Substitutions in a minibinder against dihydrofolate reductase

The target is bacterial dihydrofolate reductase: MLISLIAAMTPGRAIGVGGKLPWHLPADLKRFKLITRGHTVIMGRKTFNSIGRALPNRHNFVLSRSTPNPLPADTHWFTDLPAALAAAERQGETEAFIIGGGEVYTAALPQAHKLYLTLVHQPEPPNADAWFPQWRQEQWQLTEKSSAPEMDFLTYTRQ

The starting binder is: MKVKFDTLDEILKYIEEDDEFFWYMMFMFQKKGVKNYMDLIKFSKENPKEAIKVAKEYKRKFL

Co-folded model of the target and the binder:
Amino acid sequence: MLISLIAAMTPGRAIGVGGKLPWHLPADLKRFKLITRGHTVIMGRKTFNSIGRALPNRHNFVLSRSTPNPLPADTHWFTDLPAALAAAERQGETEAFIIGGGEVYTAALPQAHKLYLTLVHQPEPPNADAWFPQWRQEQWQLTEKSSAPEMDFLTYTRQ
Amino acid sequence: MKVKFDTLDEILKYIEEDDEFFWYMMFMFQKKGVKNYMDLIKFSKENPKEAIKVAKEYKRKFL
Repeated sequence: MLISLIAAMTPGRAIGVGGKLPWHLPADLKRFKLITRGHTVIMGRKTFNSIGRALPNRHNFVLSRSTPNPLPADTHWFTDLPAALAAAERQGETEAFIIGGGEVYTAALPQAHKLYLTLVHQPEPPNADAWFPQWRQEQWQLTEKSSAPEMDFLTYTRQ
Repeated sequence: MKVKFDTLDEILKYIEEDDEFFWYMMFMFQKKGVKNYMDLIKFSKENPKEAIKVAKEYKRKFL
């Protein structure tokens, strides 16, 4: 099973400002949907709470130390990342996507095979509170790059 | 296939079914205190004319 991280970030790796979406980028949202549709998406509880519902047409896995009662519709809850990844693999998943936040990206990065990164052409937010982890460039090869007016799409594969 | 967004029910259904529309509506209403799905549903029910206006704007721009 491939383990992939997918994120949108500033050049300084900012991914959040107080849990808000600091930008609206339709091309990135369309790309996110097309890449992840039909697959398992794995997120932290804070990321799930900022969405407030399961993403349609995907297997929604949420990491939390506690499980709500009742469970939000169309969600599966796990106490840690290894448990979520094992469950996705047992269900025949071919590529599981880590969709945030910063703590979950950091936990997944050592075992990740691919990075789907959107570099947004936005200034660094002065009040950023979440970042995508630094990755070691020598461990990763840029295998795909495309550009749009407001962003670049980069795909890295682990060497 | 083609949504008209003439009613609140059409808007609420499309919020459930489509990510891109959901994120657009969330973004457009964040300054109104909408922070997540539940806030968006509540805001749209309390402000149906504004939700319809913004949804029709989405249709013109992206559909």

All structures and binding outcomes here are computational estimates, and none has been measured.

Problem: Does F27E undermine what the starting binder already does well against the target?

Solution: Yes, predicted binding weakens. Binder Phe27, in helix 2, rests against target Trp23 and His24, whereas the glutamate variant cannot be placed reliably on the target. A charged carboxylate is probably a poor replacement for a ring beside these aromatic residues. The starting binder remains the template, the best design so far, on which each step builds.

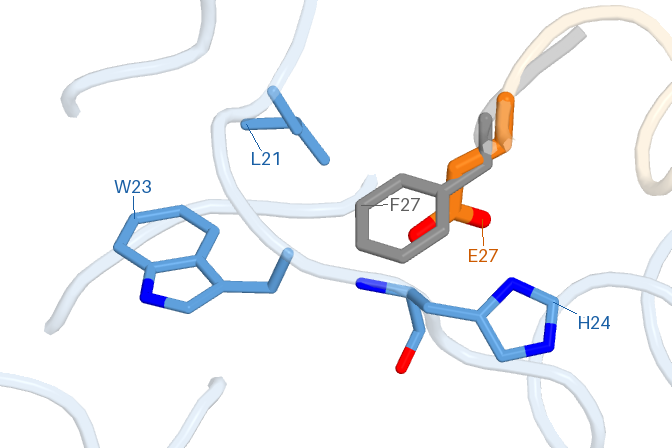
F27E beside target Trp23 and His24, with the old side chain gray, the new one orange and target residues blue. Each close-up shows one of several predicted models, with close polar atoms joined by dashes; some don't hold up in repeat predictions, and the text doesn't count them.

Problem: Should we worry that D19E might wreck binding?

Solution: No, it is predicted to enhance it. Binder Asp19, in helix 2, touches target Pro56 and forms a salt bridge with Arg58. Glu19 keeps both contacts and also reaches target Lys33. Elsewhere, binder Glu16 gains a backbone hydrogen bond to target Arg53, while binder Asp18 loses its salt bridge with Lys33. The extra methylene plausibly delivers the same charge at a more comfortable distance. D19E joins the template.

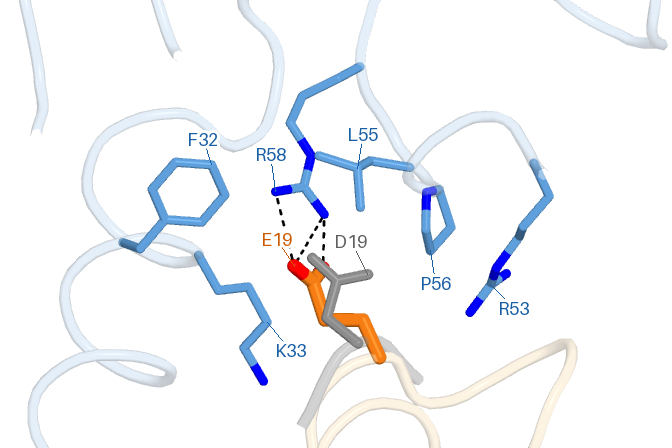
D19E with target Lys33, Arg53, Pro56 and Arg58.

Problem: Does N36I hurt or help binding to the target?

Solution: It hurts, and by a large predicted margin. Binder Asn36 lies in a loop that only grazes the target from Asn49 to Gly52, yet the isoleucine variant has no dependable binding position. Such light contacts do not explain the loss. Perhaps the loop needs a shape that a branched, hydrophobic residue resists.

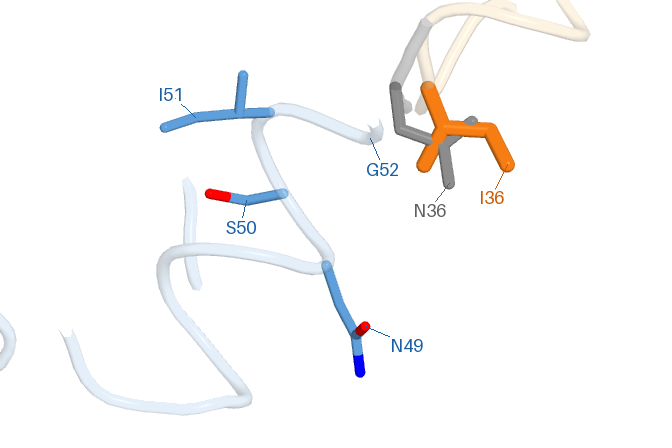
N36I alongside target Asn49, Ser50, Ile51 and Gly52.

Problem: Suppose W23L is introduced into the binder. What happens to its binding?

Solution: It is expected to weaken greatly. Binder Trp23, in helix 2, spans target Leu29, Ile51 and Leu55, while leucine reaches only Leu29. Both side chains are hydrophobic, so the likely issue is size and shape: the broad indole covers a patch that leucine leaves partly bare.

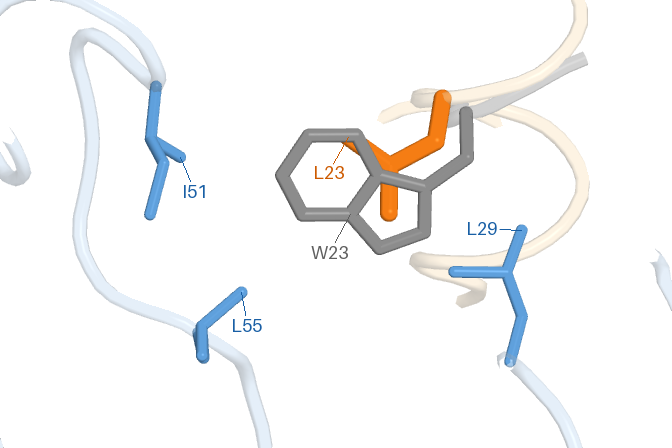
W23L among target Leu29, Ile51 and Leu55.

Problem: If we swap in F22I, does the binder hold onto the target any differently?

Solution: Yes, its modelled hold is far weaker. Binder Phe22, in helix 2, leans against target Ile51 and Arg53, and with isoleucine no convincing complex emerges. Isoleucine branches right beside the backbone, which may both limit its reach and suit the helix less well.

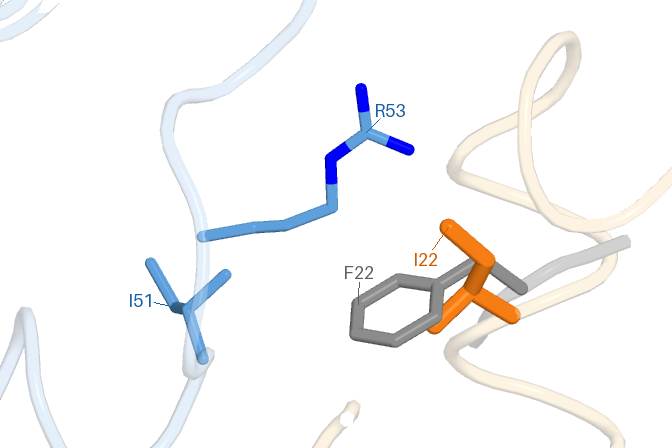
F22I next to target Ile51 and Arg53.

Problem: Might the E19G variant bind the target more poorly?

Solution: Yes, much poorer binding is expected. Binder Glu19 pairs with target Arg58 and lies against Lys33 and Pro56. Glycine has no side chain to do either job, and the binder's placement becomes uncertain. Losing the salt bridge is a likely cause, though glycine also tends to loosen helices.

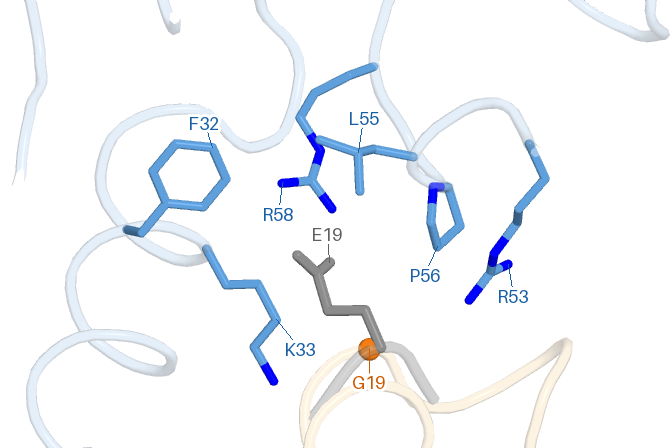
E19G, laid onto the earlier design's pose, with target Lys33, Pro56 and Arg58.

Problem: Does Q30R undermine what the template already does well?

Solution: No, it is predicted to build on it. Binder Gln30, in a loop, only brushes target Lys20 and Leu21, and Arg30 makes no lasting contact with the target. The contacts therefore leave the gain unexplained, although an effect on the binder's own fold or charge is possible. Q30R is carried forward with D19E.

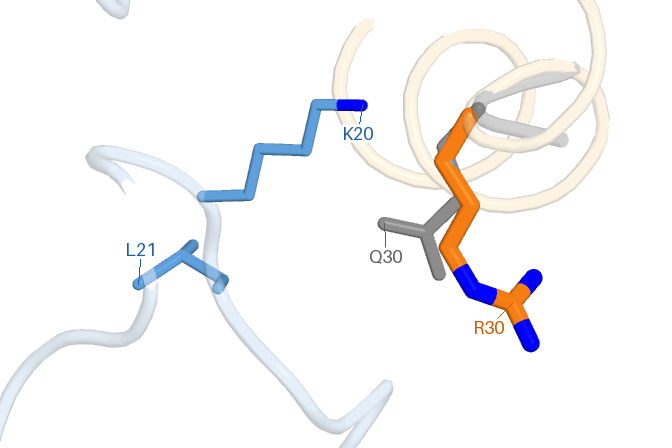
Q30R with target Lys20 and Leu21.

Problem: Is there reason to fear that Y37Q spoils binding?

Solution: Yes, binding is predicted to worsen sharply. Binder Tyr37, in helix 3, shares a backbone-to-backbone hydrogen bond with target Ile51 and lies over Gly52 and Arg53. The glutamine variant finds no clear seat on the target. Glutamine offers the same backbone atoms, so the ring probably matters, providing a flat surface that holds this segment in place.

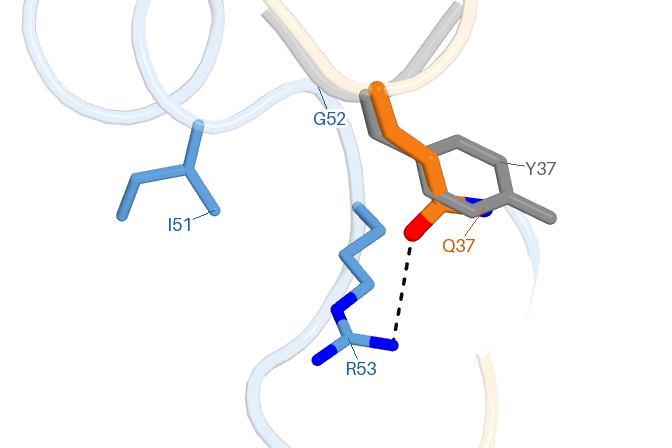
Y37Q beside target Ile51, Gly52 and Arg53.

Problem: Would you say N36G hurts or helps binding?

Solution: It hurts in the prediction, though less than N36I. Binder Asn36 skims target Asn49 through Gly52, while Gly36 keeps only faint contact with Ser50 and Ile51. Glycine and asparagine both tolerate backbone angles that most residues avoid, so glycine may preserve the turn while giving up whatever the amide contributes.

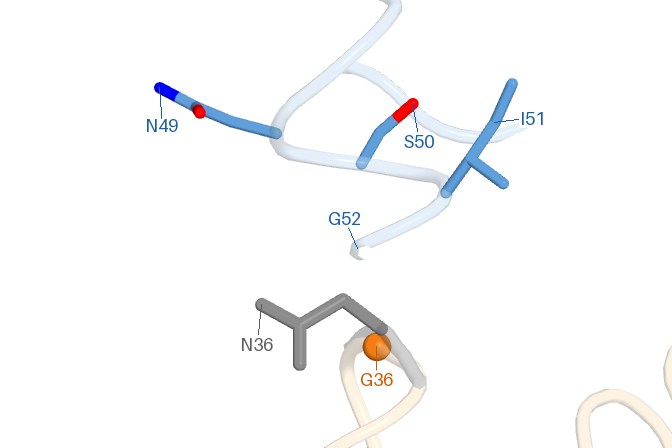
N36G with target residues Asn49 through Gly52.

Problem: Suppose we introduce E19K. What becomes of binding?

Solution: It is predicted to fall steeply. Binder Glu19 sits by two positive target residues, Lys33 and Arg58. Lysine reverses its charge, presumably turning attraction into repulsion, and the variant yields no trustworthy bound structure.

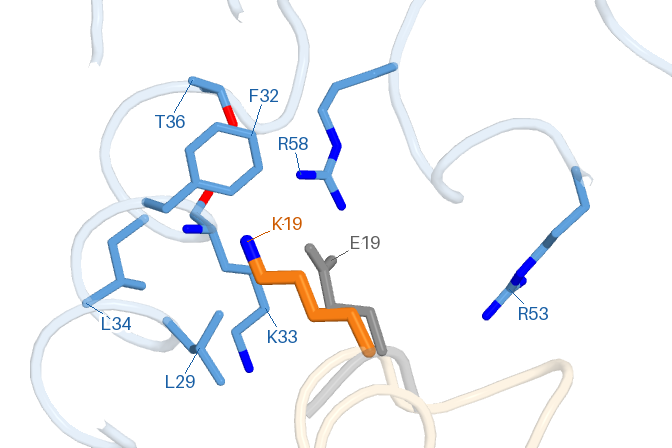
E19K, overlaid on the earlier design's pose, with target Lys33, Arg53 and Arg58.

Problem: With E19Q swapped in, does the binder hold on any differently?

Solution: Yes, it loses much of its predicted hold. Glutamine is nearly the same size and shape as binder Glu19 but cannot form the salt bridge to target Arg58, and the bound arrangement is left unresolved. This close comparison suggests that the negative charge itself matters.

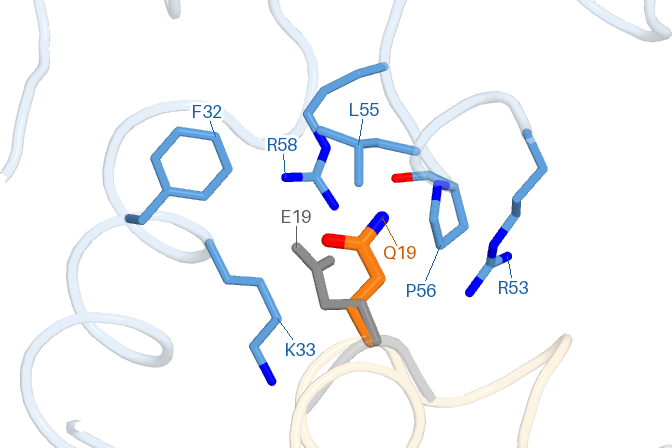
E19Q, placed on the earlier design's pose, with target Lys33, Pro56 and Arg58.

Problem: Might we expect the F27Y variant to bind more poorly?

Solution: No, predicted binding is similar. Binder Tyr27 meets target Trp23 and His24 just as Phe27 does, and binder Phe22 regains a contact with target Arg53 that the current template lacks. Together with F27E, this suggests that the ring does the work and the hydroxyl adds little. The template keeps Phe27.

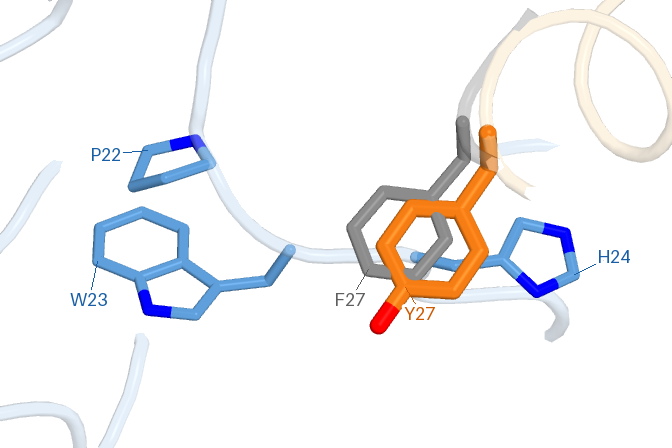
F27Y by target Pro22, Trp23 and His24.

Problem: Does K35Q undercut the template's binding?

Solution: No, it is predicted to keep pace. Binder Lys35, in a loop, has only glancing contact with target Lys20 and Ser50. Gln35 settles against Lys20 and makes a backbone hydrogen bond to it, and binder Phe22 again picks up target Arg53. Added contacts need not make a better design, and the template keeps Lys35.

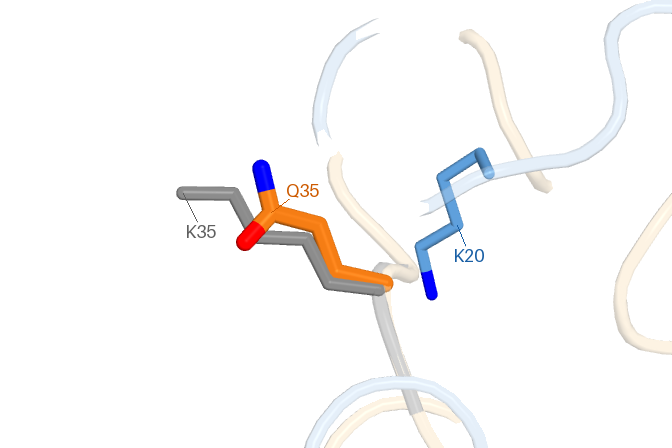
K35Q with target Lys20.

Problem: Should we be concerned that N36S might ruin binding?

Solution: Yes, binding is predicted to become far worse. Binder Asn36 lightly borders target Asn49 through Gly52, and the serine variant cannot be positioned with any certainty. Being small and polar is apparently not enough. Glycine fares better than serine or isoleucine, which fits a need for an unusual turn, though the contacts cannot establish this.

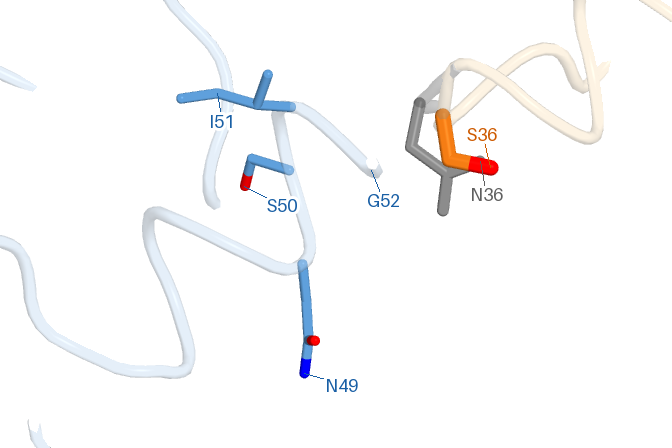
N36S near target Asn49, Ser50, Ile51 and Gly52.

Problem: Is E19Y a help or a hindrance to binding?

Solution: It is a severe hindrance, by the computed estimate. Binder Glu19's contacts with target Lys33, Pro56 and Arg58 give way to a poorly defined complex. An aromatic ring can interact favorably with lysine or arginine, but here it seems unable to replace a carboxylate.

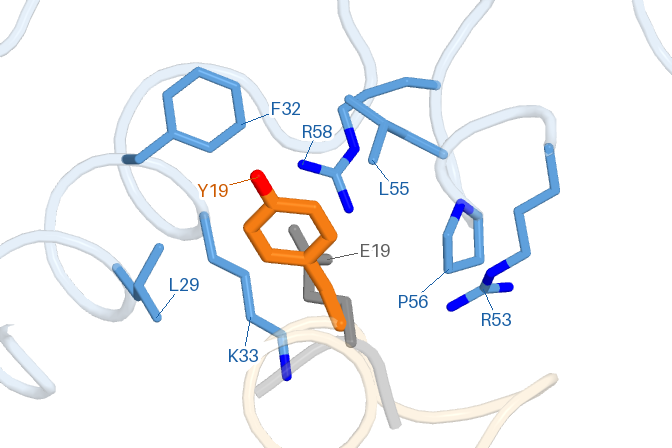
E19Y, superimposed on the earlier design's pose, with target Lys33, Pro56 and Arg58.

Problem: Suppose the binder carries F22V. What happens then?

Solution: Binding is expected to be far weaker. In this template binder Phe22 rests on target Ile51, and the valine variant has no reliable fit. Valine shares isoleucine's branch beside the backbone and is shorter still, supporting the idea that this position needs reach as well as hydrophobicity.

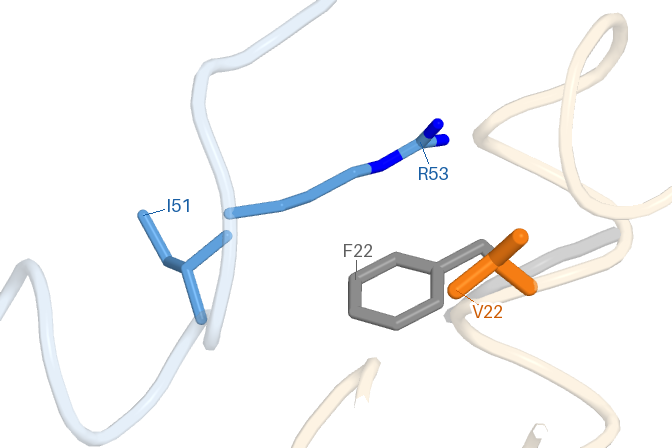
F22V beside target Ile51 and Arg53.

Problem: If we swap in F22M, does the binder's hold change?

Solution: Yes, it is predicted to hold on better. Binder Phe22 contacts target Ile51, whereas Met22 lies against Arg53. Binder Glu20 also gains close contact with target Lys33, and binder Asn36 with target Gly52. Long, unbranched and comfortable in helices, methionine may follow the arginine's hydrocarbon stem and let neighboring residues settle. F22M enters the template.

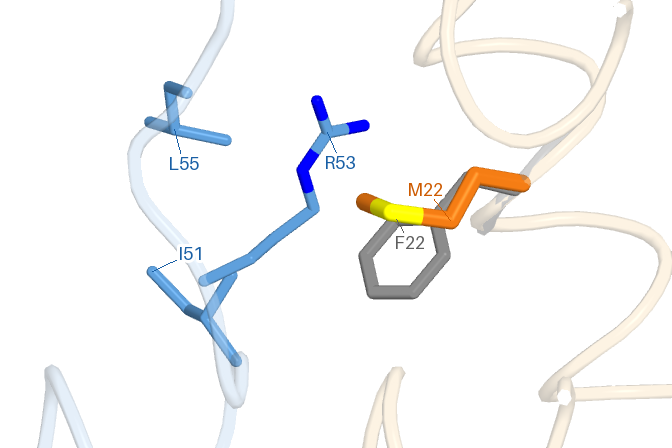
F22M with target Ile51, Arg53 and Leu55.

Problem: Might the E20D variant bind less well?

Solution: Yes, poorer binding is expected. Binder Glu20, in helix 2, presses against target Lys30 and Lys33 and forms a salt bridge with the latter. Asp20 keeps that bridge and the Lys30 contact but no longer fits snugly against Lys33, and binder Phe62 loses touch with target Pro26. Since the charge is unchanged, the shorter side chain is the likely cause. Glu20 stays.

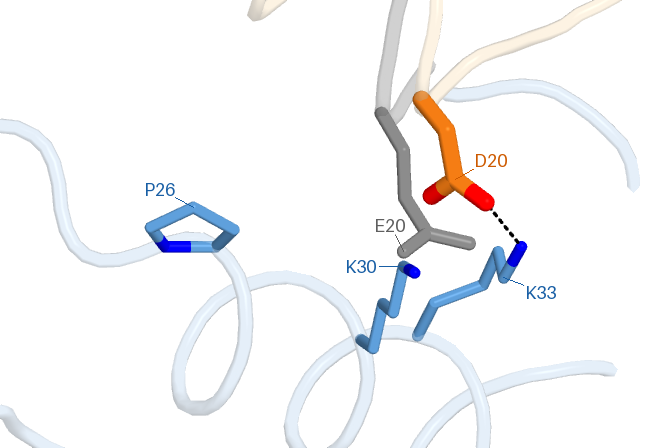
E20D with target Pro26, Lys30 and Lys33.

The best design of the series combines D19E, F22M and Q30R. It has a confidently modelled interface and is predicted to bind far better than the starting binder.

Its sequence is: MKVKFDTLDEILKYIEEDEEFMWYMMFMFRKKGVKNYMDLIKFSKENPKEAIKVAKEYKRKFL

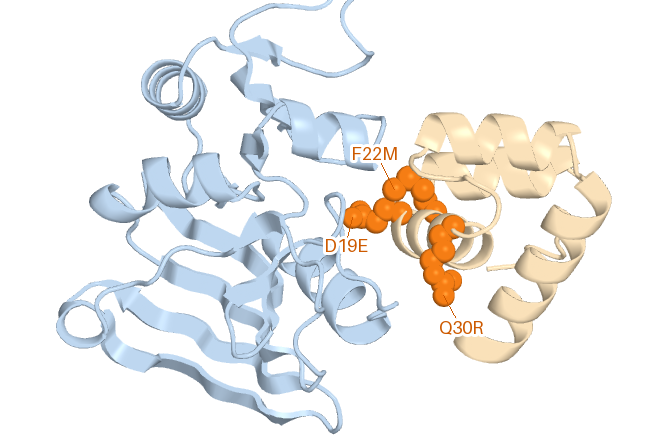
The whole final complex, with the target pale blue, the binder pale orange and the side chains changed by D19E, F22M and Q30R as orange spheres.

What, then, does this target want from a binder? The predictions favor long acidic side chains at binder positions 19 and 20, paired with target Arg58 and Lys33 respectively. Glutamate outranks aspartate at both, and every neutral or positive replacement tried at 19 is very costly.

They also favor broad aromatic surfaces: binder Trp23 across target Leu29, Ile51 and Leu55, phenylalanine or tyrosine at binder position 27 against target Trp23 and His24, and binder Tyr37 over target Gly52 and Arg53, with its backbone bonded to Ile51. Binder position 22 does best with methionine, followed by phenylalanine. Binder position 36 does best with asparagine, which in the final model hydrogen-bonds to the backbone of target Asn49. Arginine is preferred to glutamine at binder position 30 for reasons the contacts do not reveal, while position 35 accepts lysine or glutamine.

The predictions argue against shortening the binder's two interface glutamates, shrinking its Trp23 to leucine, trading the rings at 27 and 37 for flexible polar side chains, putting valine or isoleucine at 22, or replacing Asn36, however light its contacts first appear.